Scientist: A histidine sits between a hydrophobic patch and a charged one on our target, a bacterial Tyr recombinase domain-containing protein. The first helix of a 72-residue minibinder runs across it.

The target sequence is: MVFLIMLELMARAGMRIGEVLGLRPLDIADRKLILHVPKCGRDEEIVFITQKLNSKLINYVRDQKIPYDKRIFPITYAGARKMVVHVGAAVGIKLRPHDLRRHAATYASRGGVPLEIISKIILRHSNLSTTQQYLEKVSDVEAHRWIENLHG

The starting binder is: MSKKEREERLEKFIQFAEGATSTLQKLKQILNDPEQSEKAKAEARKKARKLLKNLPNAGKEPEKFYKEMDAI

Predicted complex (target, then binder):
Amino acid sequence: MVFLIMLELMARAGMRIGEVLGLRPLDIADRKLILHVPKCGRDEEIVFITQKLNSKLINYVRDQKIPYDKRIFPITYAGARKMVVHVGAAVGIKLRPHDLRRHAATYASRGGVPLEIISKIILRHSNLSTTQQYLEKVSDVEAHRWIENLHG
Amino acid sequence: MSKKEREERLEKFIQFAEGATSTLQKLKQILNDPEQSEKAKAEARKKARKLLKNLPNAGKEPEKFYKEMDAI
Repeated sequence: MVFLIMLELMARAGMRIGEVLGLRPLDIADRKLILHVPKCGRDEEIVFITQKLNSKLINYVRDQKIPYDKRIFPITYAGARKMVVHVGAAVGIKLRPHDLRRHAATYASRGGVPLEIISKIILRHSNLSTTQQYLEKVSDVEAHRWIENLHG
Repeated sequence: MSKKEREERLEKFIQFAEGATSTLQKLKQILNDPEQSEKAKAEARKKARKLLKNLPNAGKEPEKFYKEMDAI
């Protein structure tokens, strides 16, 4: 169960694996996860999550009796990376933690989420061009579908 | 394998993970409820084991995998 919730955080909310591993119950603020960035001169970052994912986190924290100031996911960085590799093997692909975050952006893009929202909210990039490098080119099939939907 | 096929396989597994976490939390509530019968708890344990055993097949036979998960 621990690892499945971590997958949802990376693949849906776009979190980096290090951010997931640092998450504490005190960081949960009703469908928001407040990420405390170490001394790098940046403000706190906010990750937005669905009500369903929020409930899964709250239920897990309660069931495991995790103290407010302790890590929710008590596994090592190396252990978490190994589990991502095992997921990749199970689905027949080579998978890295960054690929899960890229998947979150790609899925949102294909669901019609505007590029600026993907960039600022999901990936939390300071530069829009960085986000464009994450996204695949539009196929001819997708292009025709969008044009027909818009003007057809 | 194309990049599109990789994304589709990954998406199907993420959907499995979303359903599995919800189901496992419900099953844990049954196992921890003293008012639940031993028969209900035994069924909950069986469903949890089946759910966890099917993880390796999600990307290889996705239609069969999701059909089995719906049966739980």

Colleague: That histidine is target H103. Every structure and outcome we discuss is a computed prediction, with nothing measured experimentally. Each mutant is built on, and compared with, the best binder so far, our working design.

Scientist: Take R6I and L10Y in the first helix. Binder R6 touches target I93 and hydrogen-bonds to the K94 backbone, while binder L10 nestles against target L95, L100 and H103. What happens?

Colleague: Predicted affinity falls sharply, and the binder can no longer be placed reliably. Tyrosine may be too bulky for the leucine's niche, and isoleucine cannot make arginine's hydrogen bond, so either could be responsible.

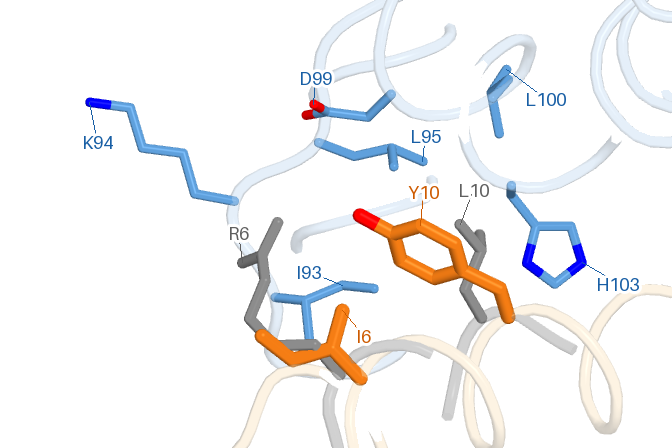
L10Y and R6I near target I93, K94, L95 and H103, with old side chains gray, new ones orange and target residues blue. In every panel, a dashed line is a polar contact in that particular model; the discussion ignores those that don't recur across predictions.

Scientist: How about A17L, E18K and T21Y? Binder A17 grazes target L4 and E8. The glutamate lies against target E8, salt-bridges R12 and has a backbone hydrogen bond with K56. The threonine touches target I5 and K56 and hydrogen-bonds to E8.

Colleague: The modelled interaction gets weaker. The binder shifts, with all three new residues touching target L4. Lysine faces target R12 with a like charge, a plausible cost, though the added bulk may also matter.

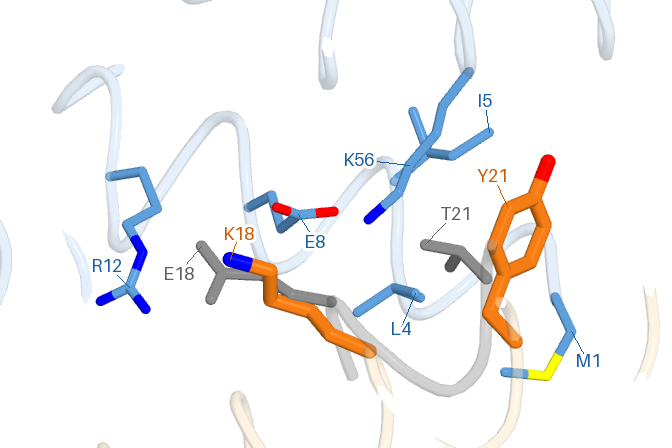
T21Y and E18K with target L4, E8, R12 and K56.

Scientist: And R45K and R49Y in the second helix, with N57D in the following loop? None of these positions has a lasting target contact.

Colleague: Predicted binding is essentially unchanged, so we keep the starting design. The aspartate only brushes target H86, and the others stay off the interface.

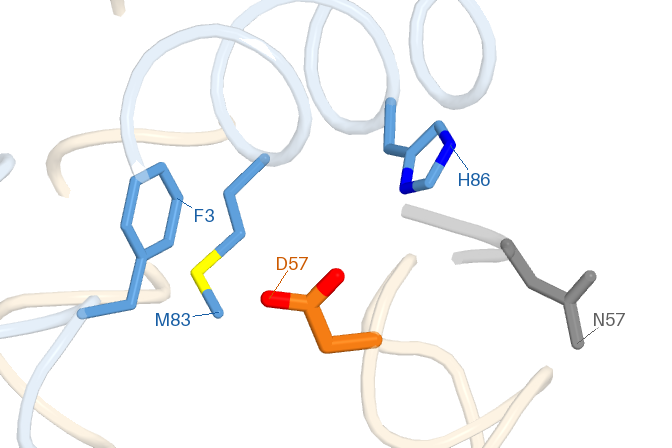
N57D near target F3, M83 and H86, with the old binder overlaid on the new pose.

Scientist: What of F13I and L55I? Binder F13 rests on target V87 and V91, while binder L55, in the loop, has no settled partner.

Colleague: Predicted affinity stays about level, and neither swap is kept. Binder I13 reaches the same valines, suggesting that a smaller hydrophobic side chain can cover this patch.

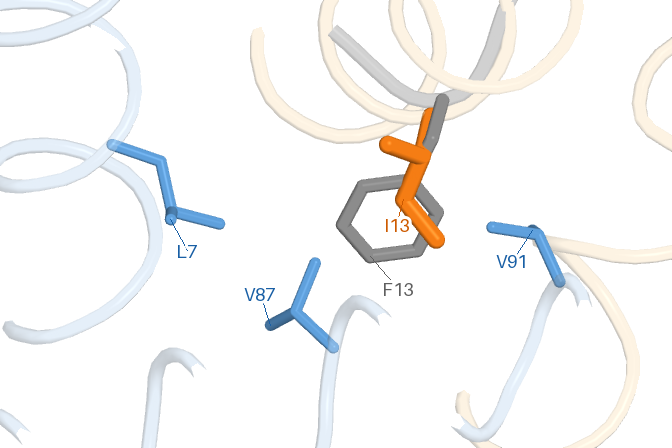
F13I beside target L7, V87 and V91.

Scientist: Suppose we make P62K and Y66E in the third helix, where neither residue consistently touches the target?

Colleague: That is predicted to improve binding, and becomes the working design. Neither new residue contacts the target, but binder E61 and F65 now reach target V2 and M1, and binder K28 salt-bridges target D63. The effect looks indirect; perhaps replacing proline lets the helix settle differently.

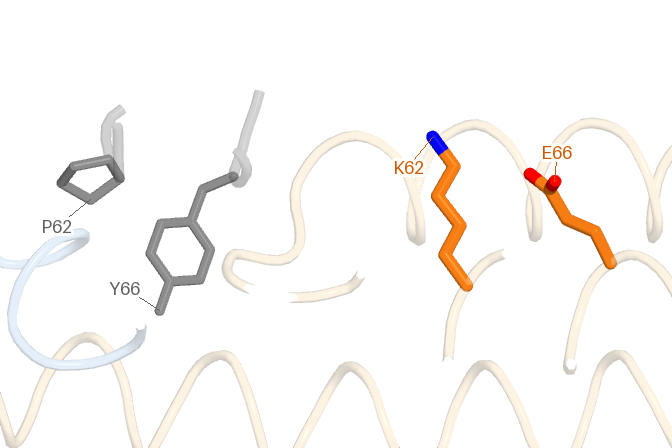
P62K and Y66E, with the old binder overlaid on the new pose and no target residue near enough to draw.

Scientist: What about R9Q, A17T and E18R? Binder R9 hydrogen-bonds to the target V91 backbone, the alanine skims target L4 and E8, and the glutamate pairs with target R12.

Colleague: They are predicted to weaken binding greatly. Glutamine loses the hydrogen bond, while threonine touches target L4 and L7. The new arginine pairs with target E8 but sits near the positive R12 and K56, whose repulsion may outweigh that gain.

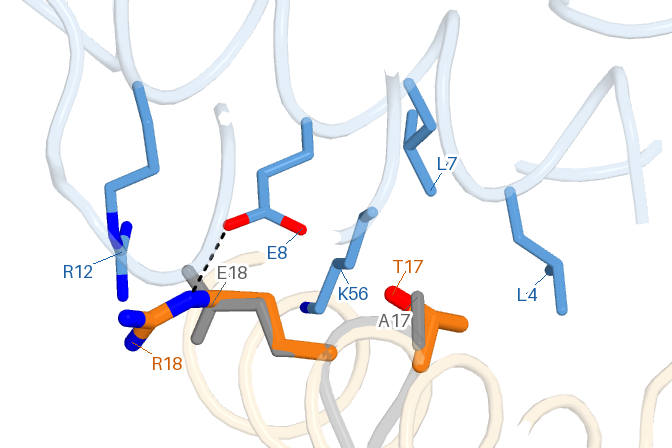
E18R and A17T among target L4, L7, E8, R12 and K56.

Scientist: And L55I with E61V? In the working design, binder L55 touches target L4, and binder E61 hydrogen-bonds to the backbone of target V2 and F3.

Colleague: Predicted affinity falls. Isoleucine keeps the leucine's contact, but valine merely grazes target M1. I suspect the lost hydrogen bonds, since a carboxylate suits the exposed backbone amides at the start of a helix.

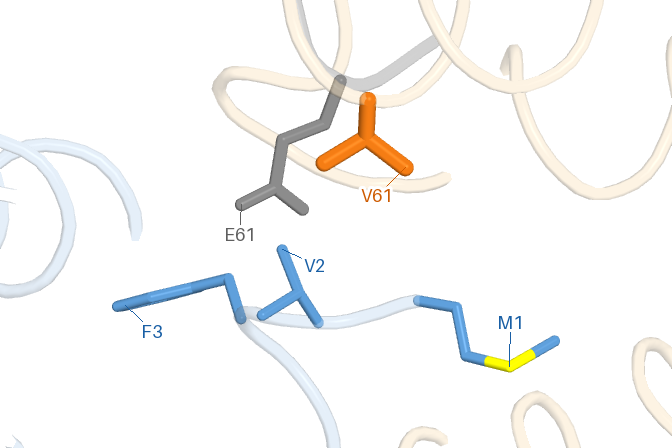
E61V beside target M1, V2 and F3.

Scientist: How does L10Y fare with E11S? The leucine sits against target L95, L100 and H103. The glutamate salt-bridges target R12, hydrogen-bonds to H103 and touches Y107.

Colleague: The pair is predicted to impair binding severely, leaving no trustworthy arrangement to inspect. Both mutants containing L10Y behave this way, which suggests crowding, although serine also gives up the glutamate's charge and reach.

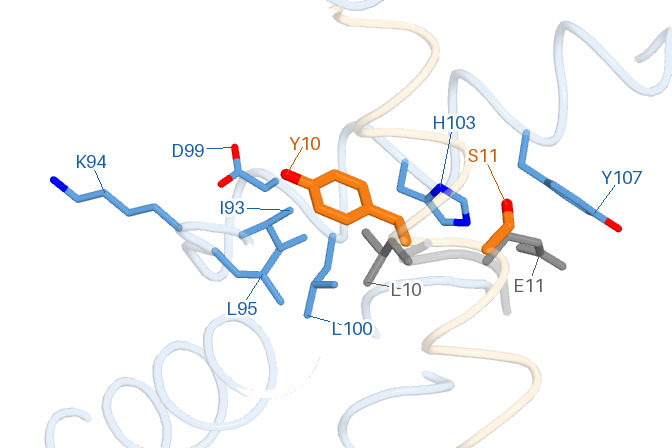
L10Y and E11S with target L95, L100, H103 and Y107.

Scientist: What do E7N, E11H and E61W do? Binder E7 and E11 both hydrogen-bond to target H103, the latter also pairing with target R12, and binder E61 holds the target V2 and F3 backbone.

Colleague: The modelled interaction gets much weaker. Asparagine bonds to target E136 instead, histidine touches target H103 and Y107 without the salt bridge, and tryptophan just brushes target M83. Several lost polar links probably add up.

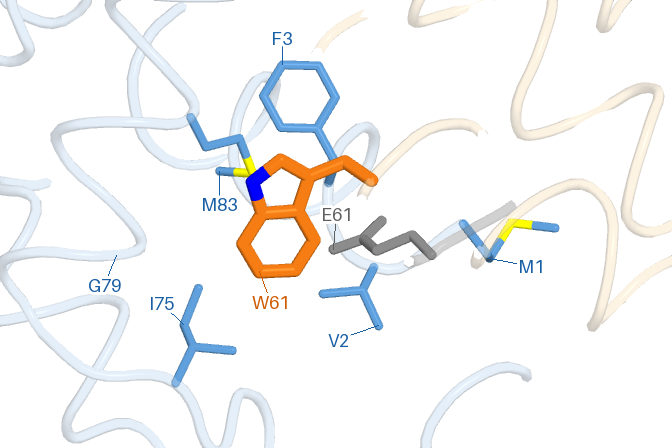
E61W near target M1, V2, F3 and M83.

Scientist: Consider E11K, Q25K and E61V. The glutamates have the partners just described, and binder Q25 touches target M1 and K56, hydrogen-bonding to the latter's backbone.

Colleague: Predicted affinity falls steeply. Binder K11 retains only target Y107, binder K25 scarcely reaches target N59, and valine touches target M1 without the backbone bonds. Reversing the charge that paired with target R12 is likely costly, but its share is unclear.

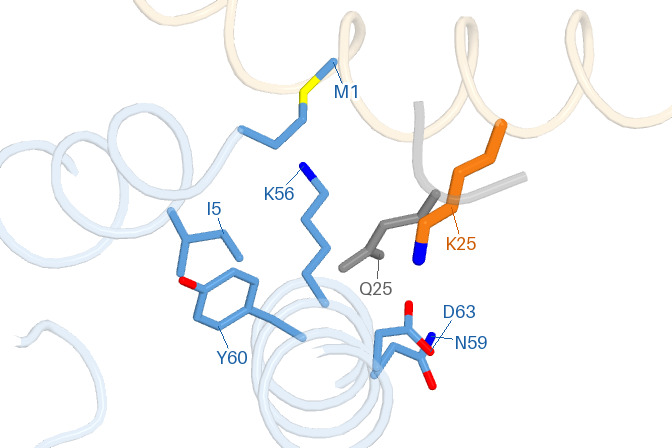
Q25K with target M1, K56, N59 and D63.

Scientist: And R9A with Q25M? The old side chains hydrogen-bond to the target backbone, at V91 and K56 respectively.

Colleague: This mutant is predicted to weaken binding. Alanine hardly reaches target V91, while methionine lies against target M1, K56 and N59. Both hydrogen bonds disappear, and hydrophobic contact apparently does not compensate.

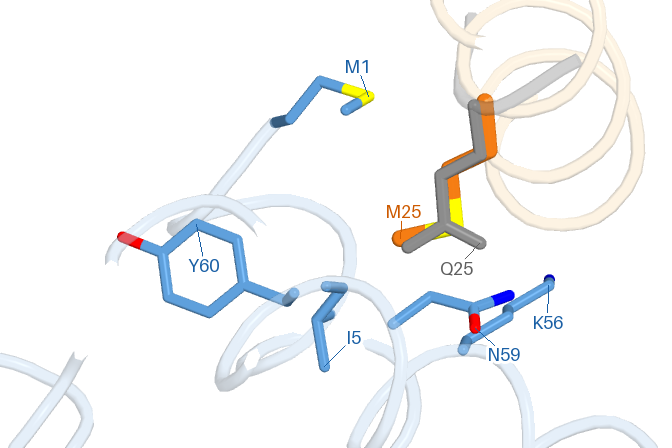
Q25M beside target M1, K56 and N59.

Scientist: What about E38K and N54K in the second helix, plus A58P in the loop? None of the three makes a stable target contact.

Colleague: The modelled interaction gets stronger, and all three enter the working design. Proline settles against target F3, M83 and H86, while the lysines stay clear. Its ring may fill that patch and stiffen the loop, though the added positive charge could contribute.

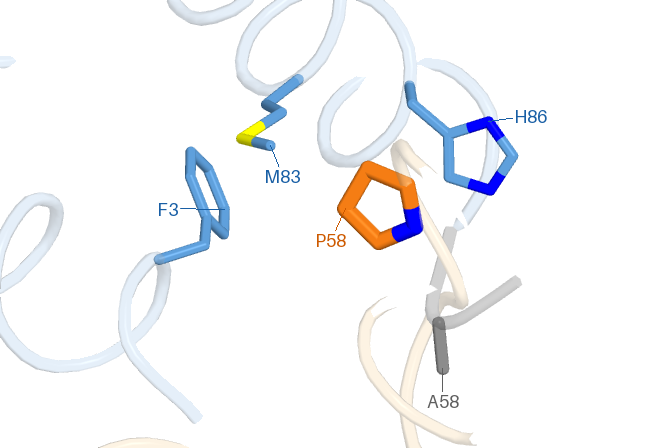
A58P with target F3, M83 and H86, the old binder overlaid on the new pose.

Scientist: Then T21S, Q25E and P58A? The threonine touches target I5 and K56, the glutamine bonds to the target K56 backbone, and the proline has the patch you just described.

Colleague: Together they are predicted to impair binding. Serine trades target I5 for L4, and glutamate bonds to target N59, close to the negative D63. Alanine keeps only target F3, which fits a useful role for proline without isolating it.

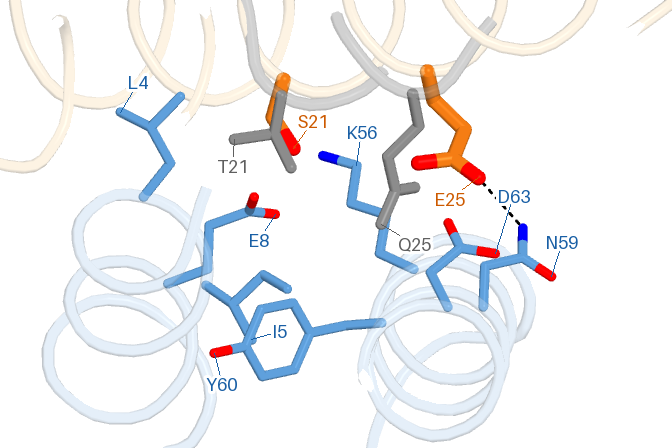
T21S and Q25E near target L4, I5, K56, N59 and D63.

Scientist: How about E18Q, L24A and E68Q? Binder E18 salt-bridges target R12, the leucine now only grazes target M1, and binder E68 hydrogen-bonds to target Q64. Each glutamate also has an acidic target neighbour, E8 and D63 respectively.

Colleague: Predicted affinity falls a long way. Binder Q18 only hydrogen-bonds to target R12, alanine touches target M1, and binder Q68 loses contact. The salt bridge may be worth more than relief from repulsion, though some loop contacts vanish too.

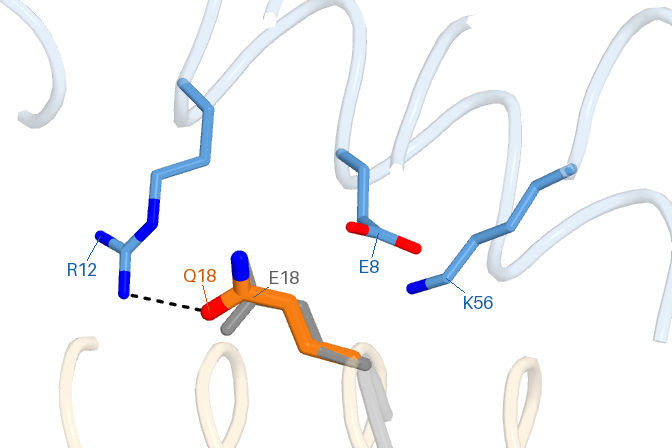
E18Q with target E8, R12 and K56.

Scientist: What happens with R6K and Q25R? Binder R6 touches target I93, bonds to the K94 backbone and salt-bridges D99. Binder Q25 bonds to the target K56 backbone.

Colleague: The modelled interaction gets weaker. Lysine keeps only target I93, perhaps because it lacks arginine's branched array of hydrogen-bond donors. Binder R25 pairs with target D63, but loses the backbone bond and approaches the positive target R62.

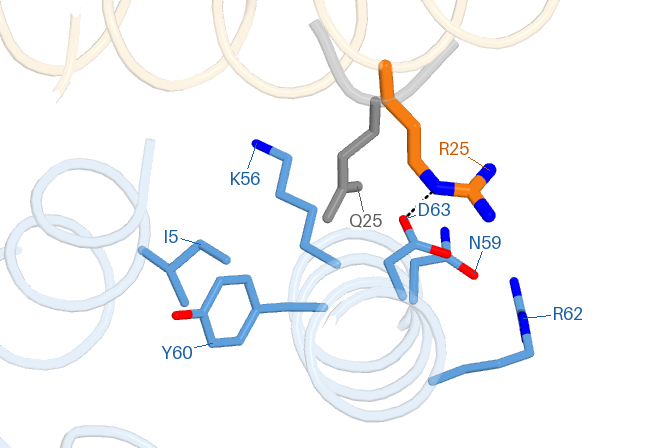
Q25R near target K56, N59, R62 and D63.

Scientist: And T21L, N32D and E61V? The threonine rests on target I5 and K56, the asparagine skims target D63, and the glutamate now lies against target M1, V2 and M83.

Colleague: These swaps are predicted to weaken binding. Leucine adds target M1 and L4, but valine exchanges the glutamate's partners for target H86. Aspartate puts a like charge beside target D63, which may explain why binder K28 loses its salt bridge there.

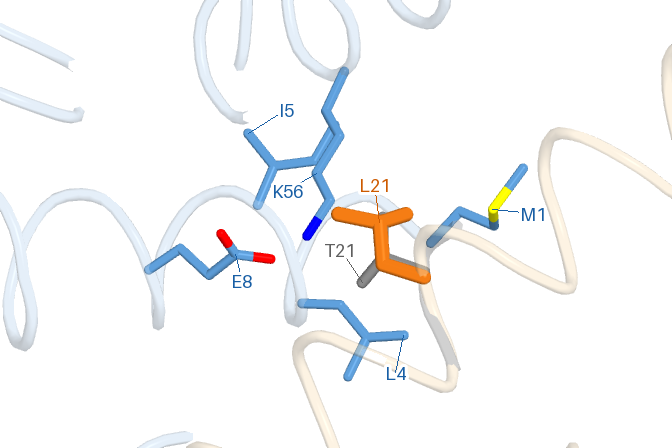
T21L among target M1, L4, I5 and K56.

Scientist: Which design comes out best overall?

Colleague: The one carrying P62K, Y66E, E38K, N54K and A58P. Its predicted binding is far stronger than the starting binder's, and its interface is modelled confidently.

Its sequence is: MSKKEREERLEKFIQFAEGATSTLQKLKQILNDPEQSKKAKAEARKKARKLLKKLPNPGKEKEKFEKEMDAI

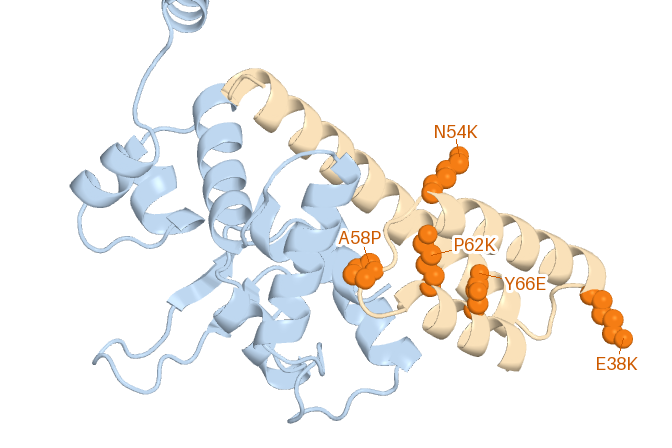
The final complex, with the target pale blue, the binder pale orange and side chains that differ from the start as orange spheres.

Scientist: So what does this target want from a binder?

Colleague: The predictions favor a first helix with hydrophobic side chains in the middle of its contact face: leucine at binder position 10 against target L95, L100 and H103, phenylalanine or isoleucine at 13, and isoleucine at 14, which is never varied. Around them, they favor glutamates at binder positions 11 and 18 for target R12, and binder R6, R9 and Q25 for hydrogen bonds to the target backbone. Beyond that helix, they favor binder P58 against target F3, M83 and H86, and binder E61 at the target's amino terminus, perhaps helped by binder K62 and E66.

Because the swaps come in groups, these individual preferences are inferences. The predictions argue against tyrosine at binder position 10, neutral or positive residues facing target R12, valine or tryptophan at binder position 61, and new acids beside target D63.